User: An aspartate offers both its charge and its backbone to a binder at this site on a ketosteroid isomerase-like protein from Alcaligenaceae.

The target is: MTPRKTNLFATPDEAEHAFYEALETGDLAQLMEVWSDDDEIVCIHPGGQRLIGHDAVQSSWQEILSNAPVPIRPTRQHAMQSMMNAVHTVVEQLTVDTEQGQQIVNCYATNVFHKGTSGWRLVLHHSSQAPDDLGPTDRQDMPDLLH

The starting 69-residue minibinder is: HEMSEEERERRREKREILEELREMLRYYKAKLAELEASGEISEEERRRIAAMIGVLIYLIKIYEAMLAQ

This is the structural model for those sequences.
């Protein structure tokens, strides 16, 4: 039996924000509130195997968060939405402070949400490491054009 | 040989990054321990260093997984 949900996410964006906020604070209980009650949920960590179901997903995040919070900044969201489903792709930024200054490591993530009776919930999270140079679609600058 | 030279170079680069990440993790763990022992760490500084440690551990796991495949 899955735990009763206590938060209502009125939009996929609210659910996505709660997901990354839970990682930033290291709050496993809040993180699992974002996931759907459906035991068919899927999580794939970068380079990792496909995890299916609450036990596998929760155990993987518990292991990650037991060390420390993992602040990940989602950027450059692209969203496709129907009445009951939303697919977001984001560039996940992880920031590392080095002797040479701040360095950014990017992952691409796909987050899939389903609208249920308890609001929008995450049903799939798939993350993979992105290239250091993200290419023209994801550069923050406008194309290098002289006006 | 079973691996192309391009694949060997990419794996070497990943190993170099992994070693850098491990070195940084040791640095931040030592820094946190030193500051806690002195009793002069602010809550803000503790959170910043903890976040850095978390990010580094996460990245190390990613690179270890990629190199194991």
């Amino acid at each position: 039996m899955t735990p009763r949900k206590t938060n209502l996410f009125a939009t996929p964006d609210e659910a996505e924000h709660a997901f990354y906020e839970a990682l930033e604070t290291g709050d496993l209980a809040q993180l699992m509130e974002v996931w759907s009650d459906d035991d068919e949920i899927v999580c794939i960590h970068p380079g990792g195997q496909r995890l299916i179901g609450h036990d596998a997903v929760q155990s993987s995040w518990q292991e990650i968060l037991s060390n420390a919070p993992v602040p990940i900044r989602p950027t450059r969201q692209h969203a496709m939405q129907s009445m009951m489903n939303a697919v977001h792709t984001v560039v996940e930024q992880l920031t590392v402070d080095t002797e040479q200054g701040q360095q950014i490591v990017n992952c691409y993530a796909t987050n899939v949400f389903h609208k249920g009776t308890s609001g929008w919930r995450l049903v799939l999270h798939h993350s993979s490491q992105a290239p250091d140079d993200l290419g023209p679609t994801d550069r923050q600058d406008m194309p290098d054009l002289l006006h | 040989h079973e691996m192309s030279e391009e694949e060997r170079e990419r794996r070497r680069e990943k190993r170099e990054i992994l070693e850098e990440l491990r070195e940084m993790l040791r640095y931040y763990k030592a820094k946190l321990a030193e500051l806690e022992a002195s009793g002069e760490i602010s809550e803000e500084e503790r959170r910043r260093i903890a976040a850095m440690i978390g990010v580094l551990i996460y990245l190390i796991k990613i690179y270890e997984a990629m190199l194991a495949q």

How do they meet?

Reply: All structures and binding changes here are computed, with no measurement to confirm them. That aspartate, target Asp97, forms a salt bridge with binder Arg48 and a backbone hydrogen bond with binder Tyr28. The binder's second helix lays Val55, Tyr58 and Leu59 across a hydrophobic surface that includes target Pro71, Leu94 and Val105.

User: What's the likely effect of binder Val55 to Ala?

Reply: Likely a large loss in binding. Val55 rests against target Pro71 and Leu94, and with alanine the binder has no reliable placement. The missing methyl groups probably leave a hydrophobic gap.

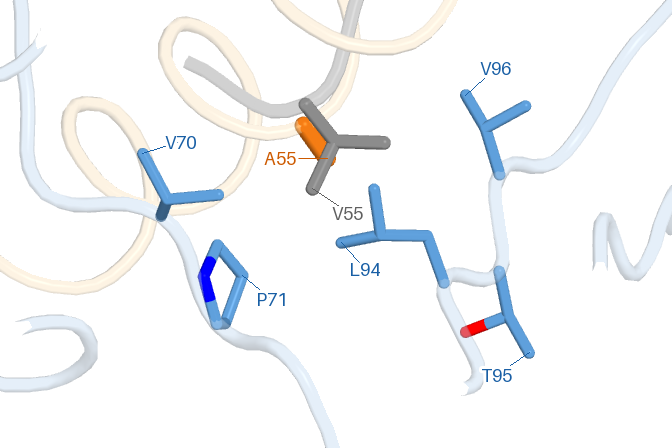
Val55 to Ala, with the old side chain gray, the new one orange and target residues, including Pro71 and Leu94, blue. Only one of the repeated predictions is pictured each time, with dashes for its possible hydrogen bonds; some don't hold up in repeat predictions, and the text doesn't count them.

User: Is combining Lys61 to Gln, Ile62 to Thr, Tyr63 to Phe and Gln69 to Ser an upgrade over the start?

Reply: No, it's a steep predicted downgrade. Originally, Lys61 grazes target Glu63, Ile62 contacts target Pro46, and Tyr63 and Gln69 hydrogen-bond to target Gln129 and the Gly47 backbone, respectively. This candidate docks unconvincingly. Phenylalanine lacks the hydrogen-bonding hydroxyl and threonine is less hydrophobic, but no single substitution can be blamed.

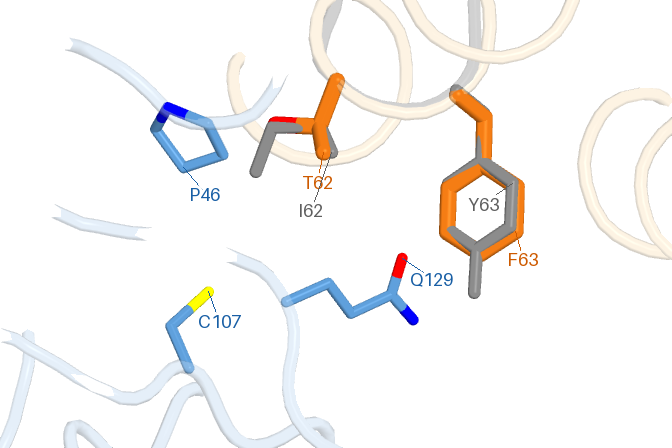
Ile62 to Thr and Tyr63 to Phe, overlaid on the earlier pose near target Pro46 and Gln129.

User: Tell me whether Tyr28 to Phe, Arg48 to Asp, Leu59 to Tyr and Ile62 to Ser together affect binding.

Reply: They seem to: predicted binding weakens sharply, and no dependable complex emerges. The groups that bond to target Asp97 disappear, and Asp48 may repel it. The side chains covering target Leu94, Val105 and Pro46 also change, so the causes are entangled.

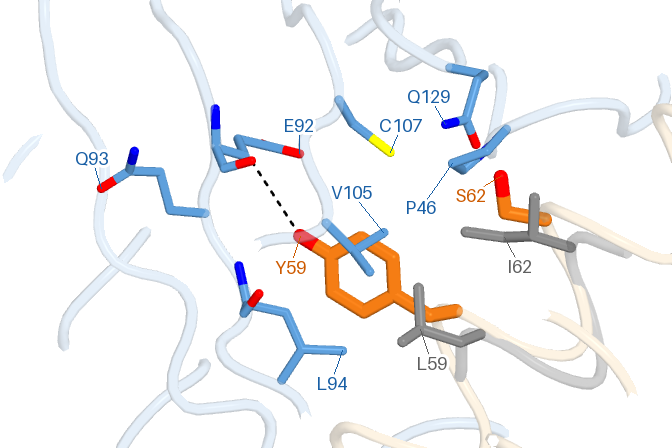
Leu59 to Tyr and Ile62 to Ser near target Pro46, Leu94 and Val105.

User: Should Met52 to Phe be considered a gain-of-binding variant?

Reply: No, it's predicted to lose binding heavily. Met52, on the second helix, lies against target Val96 and Asp97. Phenylalanine leaves the docking uncertain, perhaps because a rigid ring cannot fit where a flexible chain does.

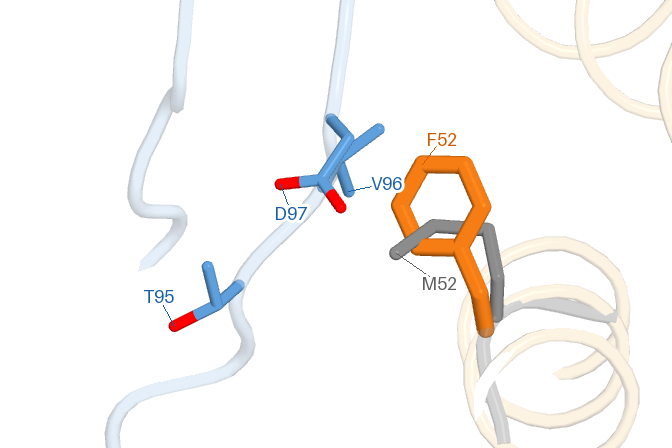
Met52 to Phe, overlaid on the earlier pose beside target Val96 and Asp97.

User: What's the likely effect of Ala50 to Leu?

Reply: Likely a gain in binding. Either side chain on the second helix only brushes target loop residues Ala68 and Pro69, so the contacts don't explain it. This candidate becomes the best design so far.

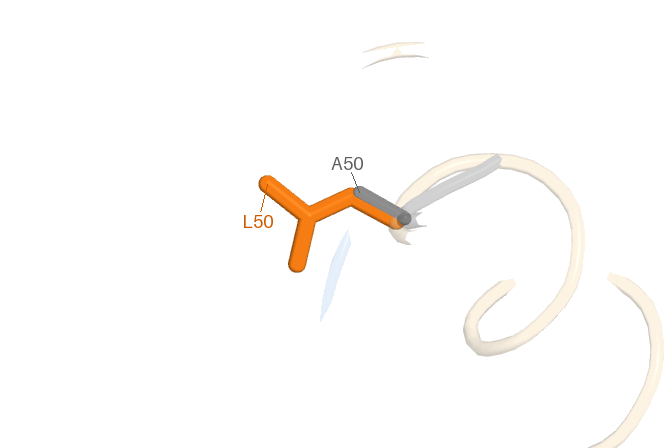
Ala50 to Leu, with no target residue close enough to draw.

User: Is Lys61 to Asp an upgrade over that design?

Reply: No, it's a major predicted downgrade. In the best design so far, Lys61 forms a salt bridge with target Glu63. Aspartate gives no trustworthy pose, plausibly because like charges now face each other.

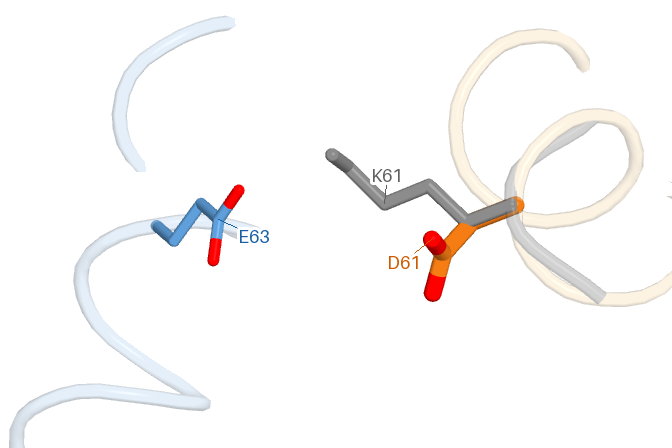
Lys61 to Asp, overlaid on the earlier pose opposite target Glu63.

User: Tell me whether Gly54 to Met affects binding.

Reply: It seems to: modelled binding weakens greatly. Gly54, on the second helix, skims target Ala68, Pro69 and Val70. With methionine the binder finds no clear seat, suggesting little room beneath that loop.

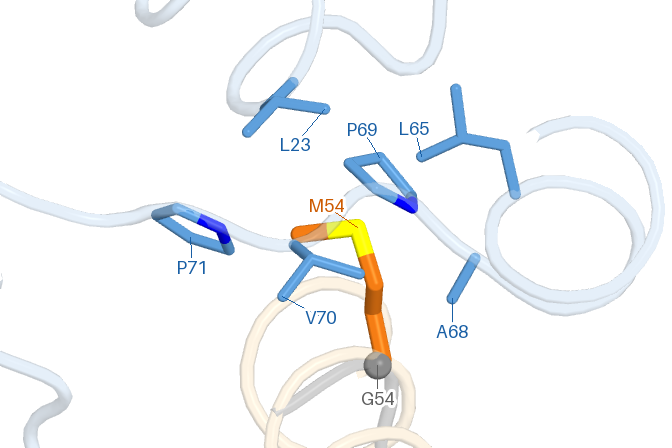
Gly54 to Met, overlaid on the earlier pose by target Ala68, Pro69 and Val70.

User: Should Ile62 to Met count as a gain-of-binding variant?

Reply: Yes, it's predicted to gain binding. Late in the second helix, methionine keeps isoleucine's contact with target Pro46 and also reaches Gln129, although binder Tyr63 stops packing there. The longer, unbranched chain may span this surface better. Met62 is carried forward with Leu50.

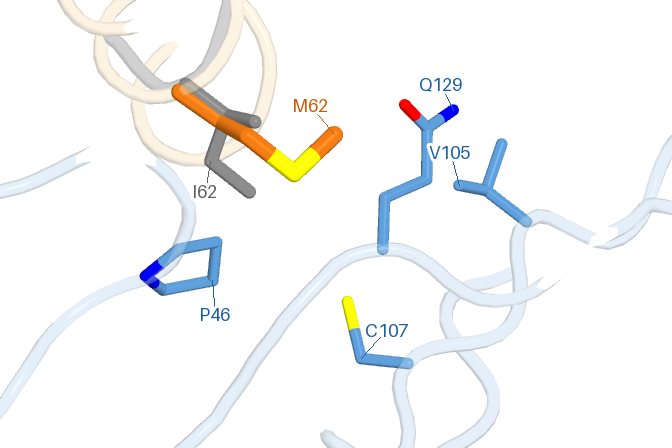
Ile62 to Met near target Pro46 and Gln129.

User: What's the likely effect of Met52 to Gln?

Reply: Likely a gain in binding. Glutamine preserves the packing against target Val96 and Asp97 and adds hydrogen bonds to the backbone of Thr95 and Asp97. Similar to methionine in reach, it ends in an amide that can both donate and accept hydrogen bonds, which probably suits this strand. Gln52 is kept.

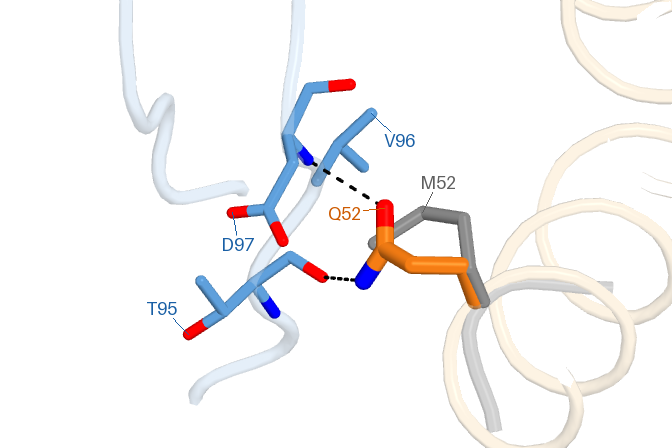
Met52 to Gln beside target Thr95, Val96 and Asp97.

User: Is Gln52 to Tyr an upgrade over the best design so far?

Reply: No, it's a large computed downgrade. Tyrosine touches target Thr95 through Asp97 and hydrogen-bonds to Asp97, but glutamine's backbone bonds vanish, and binder Met24 loses contact with target Val96. As with phenylalanine, a ring seems too bulky here.

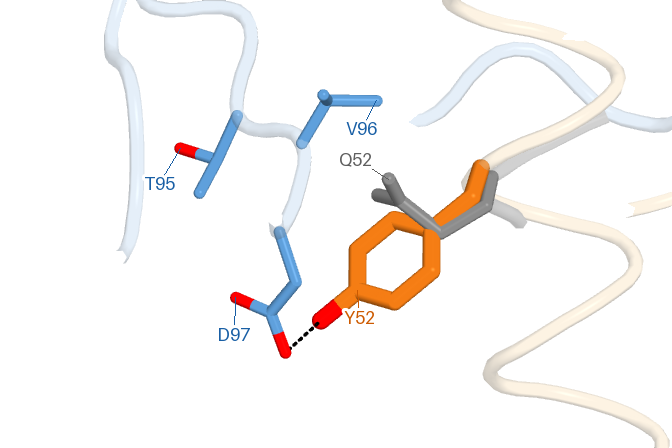
Gln52 to Tyr beside target Thr95, Val96 and Asp97.

User: Tell me whether Gly54 to Gln affects binding.

Reply: It seems to: expected binding falls steeply. Glycine's close approach to target Ala68 through Val70 gives way to an unsettled pose. Polar glutamine fares like hydrophobic methionine, which points to size as the problem.

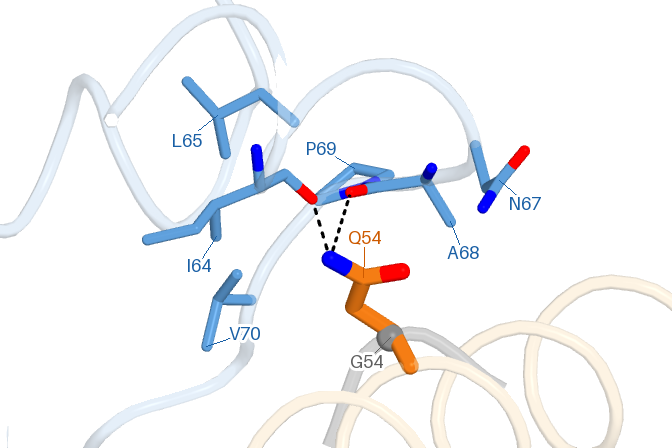
Gly54 to Gln near target Ala68, Pro69 and Val70.

User: Should Glu5 to Pro be considered a gain-of-binding variant?

Reply: No, predicted binding is about the same. Neither residue steadily contacts the target, and proline is often tolerated at the start of a helix, as here. Glu5 stays.

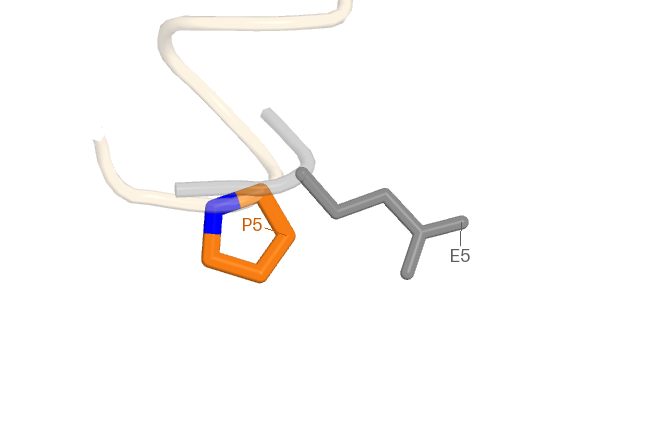
Glu5 to Pro, with no target residue close enough to draw.

User: What's the likely effect of Met62 to Trp?

Reply: Likely a loss in binding. Tryptophan still touches target Pro46 and Gln129 and adds Val105 and Cys107, but binder Tyr63 loses its hydrogen bond to Gln129. The added packing apparently fails to repay the disturbance from a large ring.

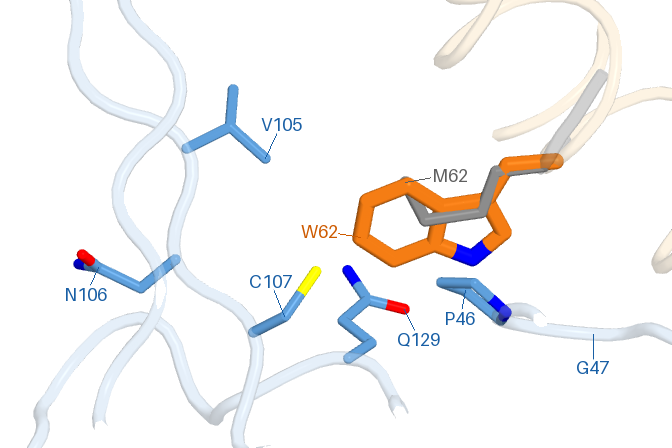
Met62 to Trp among target Pro46, Val105, Cys107 and Gln129.

User: Is Tyr27 to Arg an upgrade?

Reply: No, it's a predicted sideways move. This first-helix position makes no lasting target contact with either side chain, which probably explains the indifference. Tyr27 stays.

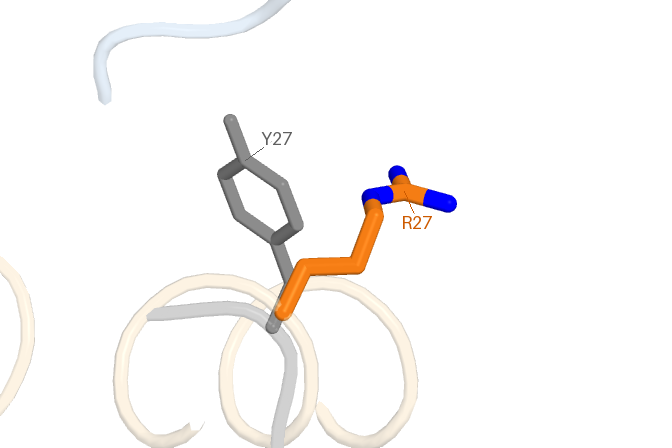
Tyr27 to Arg, with no target residue near enough to show.

User: Tell me whether Leu50 to Ser, Ala51 to Ile, Leu59 to Lys and Lys61 to Asn together affect binding.

Reply: They seem to: computed binding drops severely. Beforehand, Leu50 skims target Ala68 and Pro69, Ala51 meets Pro71, Leu59 meets Val105, and Lys61 pairs with Glu63. The candidate has no credible placement. Crowding at Pro71, a charge against Val105 or the missing salt bridge could each contribute.

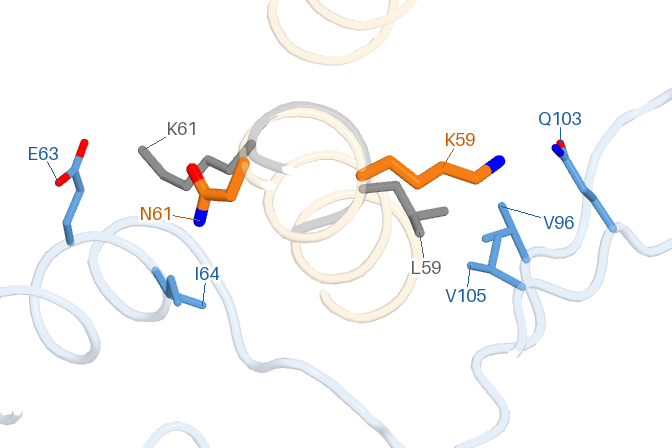
Leu59 to Lys and Lys61 to Asn near target Glu63 and Val105.

User: Should Leu59 to Tyr alone count as a gain-of-binding variant?

Reply: No, it's predicted to lose a great deal of binding. Both side chains lean on target Val105, so the contacts offer no explanation. The spot may prefer a compact, nonpolar residue.

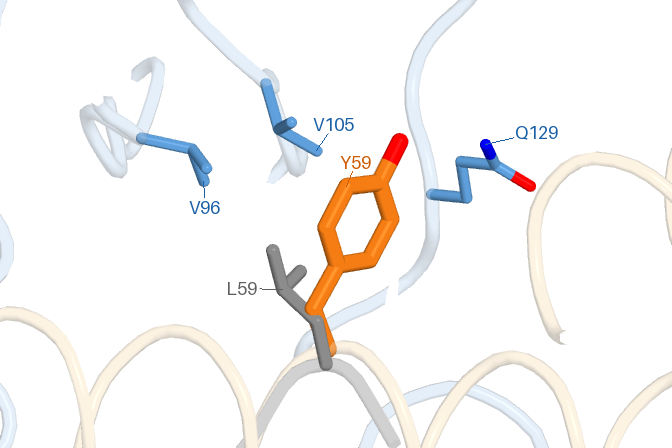
Leu59 to Tyr near target Val96, Val105 and Gln129.

User: What's the likely effect of combining Glu6 to Ala, Lys14 to Tyr, Ala51 to Gly and Met66 to Leu?

Reply: Likely a gain in binding. On the first helix, Tyr14 hydrogen-bonds to target Gln129, where lysine has no steady contact. Leu66 keeps methionine's contact with Gln129 and adds target Gly47. Gly51 trades alanine's packing on target Pro71 for a light touch, and position 6 stays out of the interface. All four are kept, though none can be credited alone.

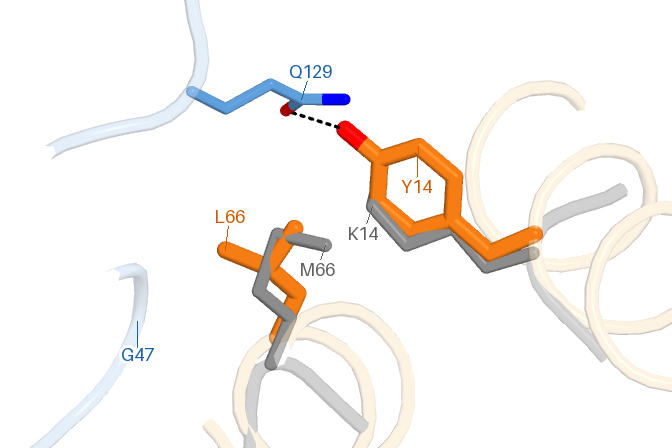
Met66 to Leu and Lys14 to Tyr near target Gly47 and Gln129.

User: Which design is best overall?

Reply: That last candidate, predicted to bind far better than the start, with a confidently modelled interface. It carries Ala6, Tyr14, Leu50, Gly51, Gln52, Met62 and Leu66.

Its sequence is: HEMSEAERERRREYREILEELREMLRYYKAKLAELEASGEISEEERRRILGQIGVLIYLIKMYEALLAQ

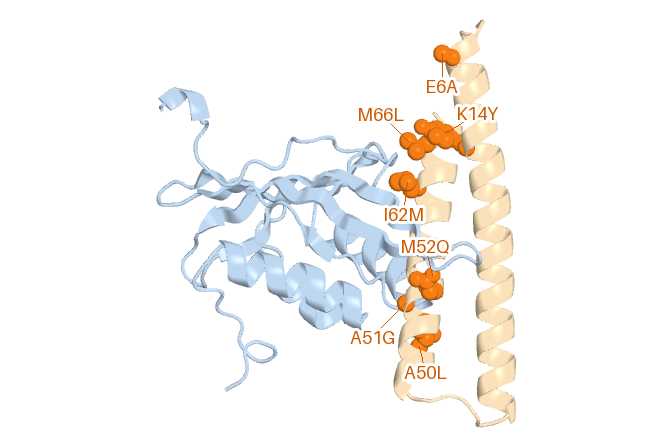
The final complex, with the target pale blue, the binder pale orange and side chains that differ from the start as orange spheres.

User: What does this target want from a binder?

Reply: The predictions favor a helix with a closely fitted hydrophobic face: Val55 on target Pro71 and Leu94, Leu59 on Val105, and flexible Met62 between Pro46 and Gln129. Binder Tyr58 also packs broadly, though no candidate tests it.

Around that face, they favor matched polar groups: an amide at binder position 52 for the backbone of target Thr95 and Asp97, and a positive charge at 61 for target Glu63. The best design also retains Tyr28 and Arg48 at target Asp97 and offers Tyr14 to Gln129, although their separate contributions are unknown.

They disfavor shrinking binder Val55, replacing Gly54 with a long side chain, placing a negative charge at 61, and putting aromatic rings at 52, 59 or 62, even when a ring touches more of the target.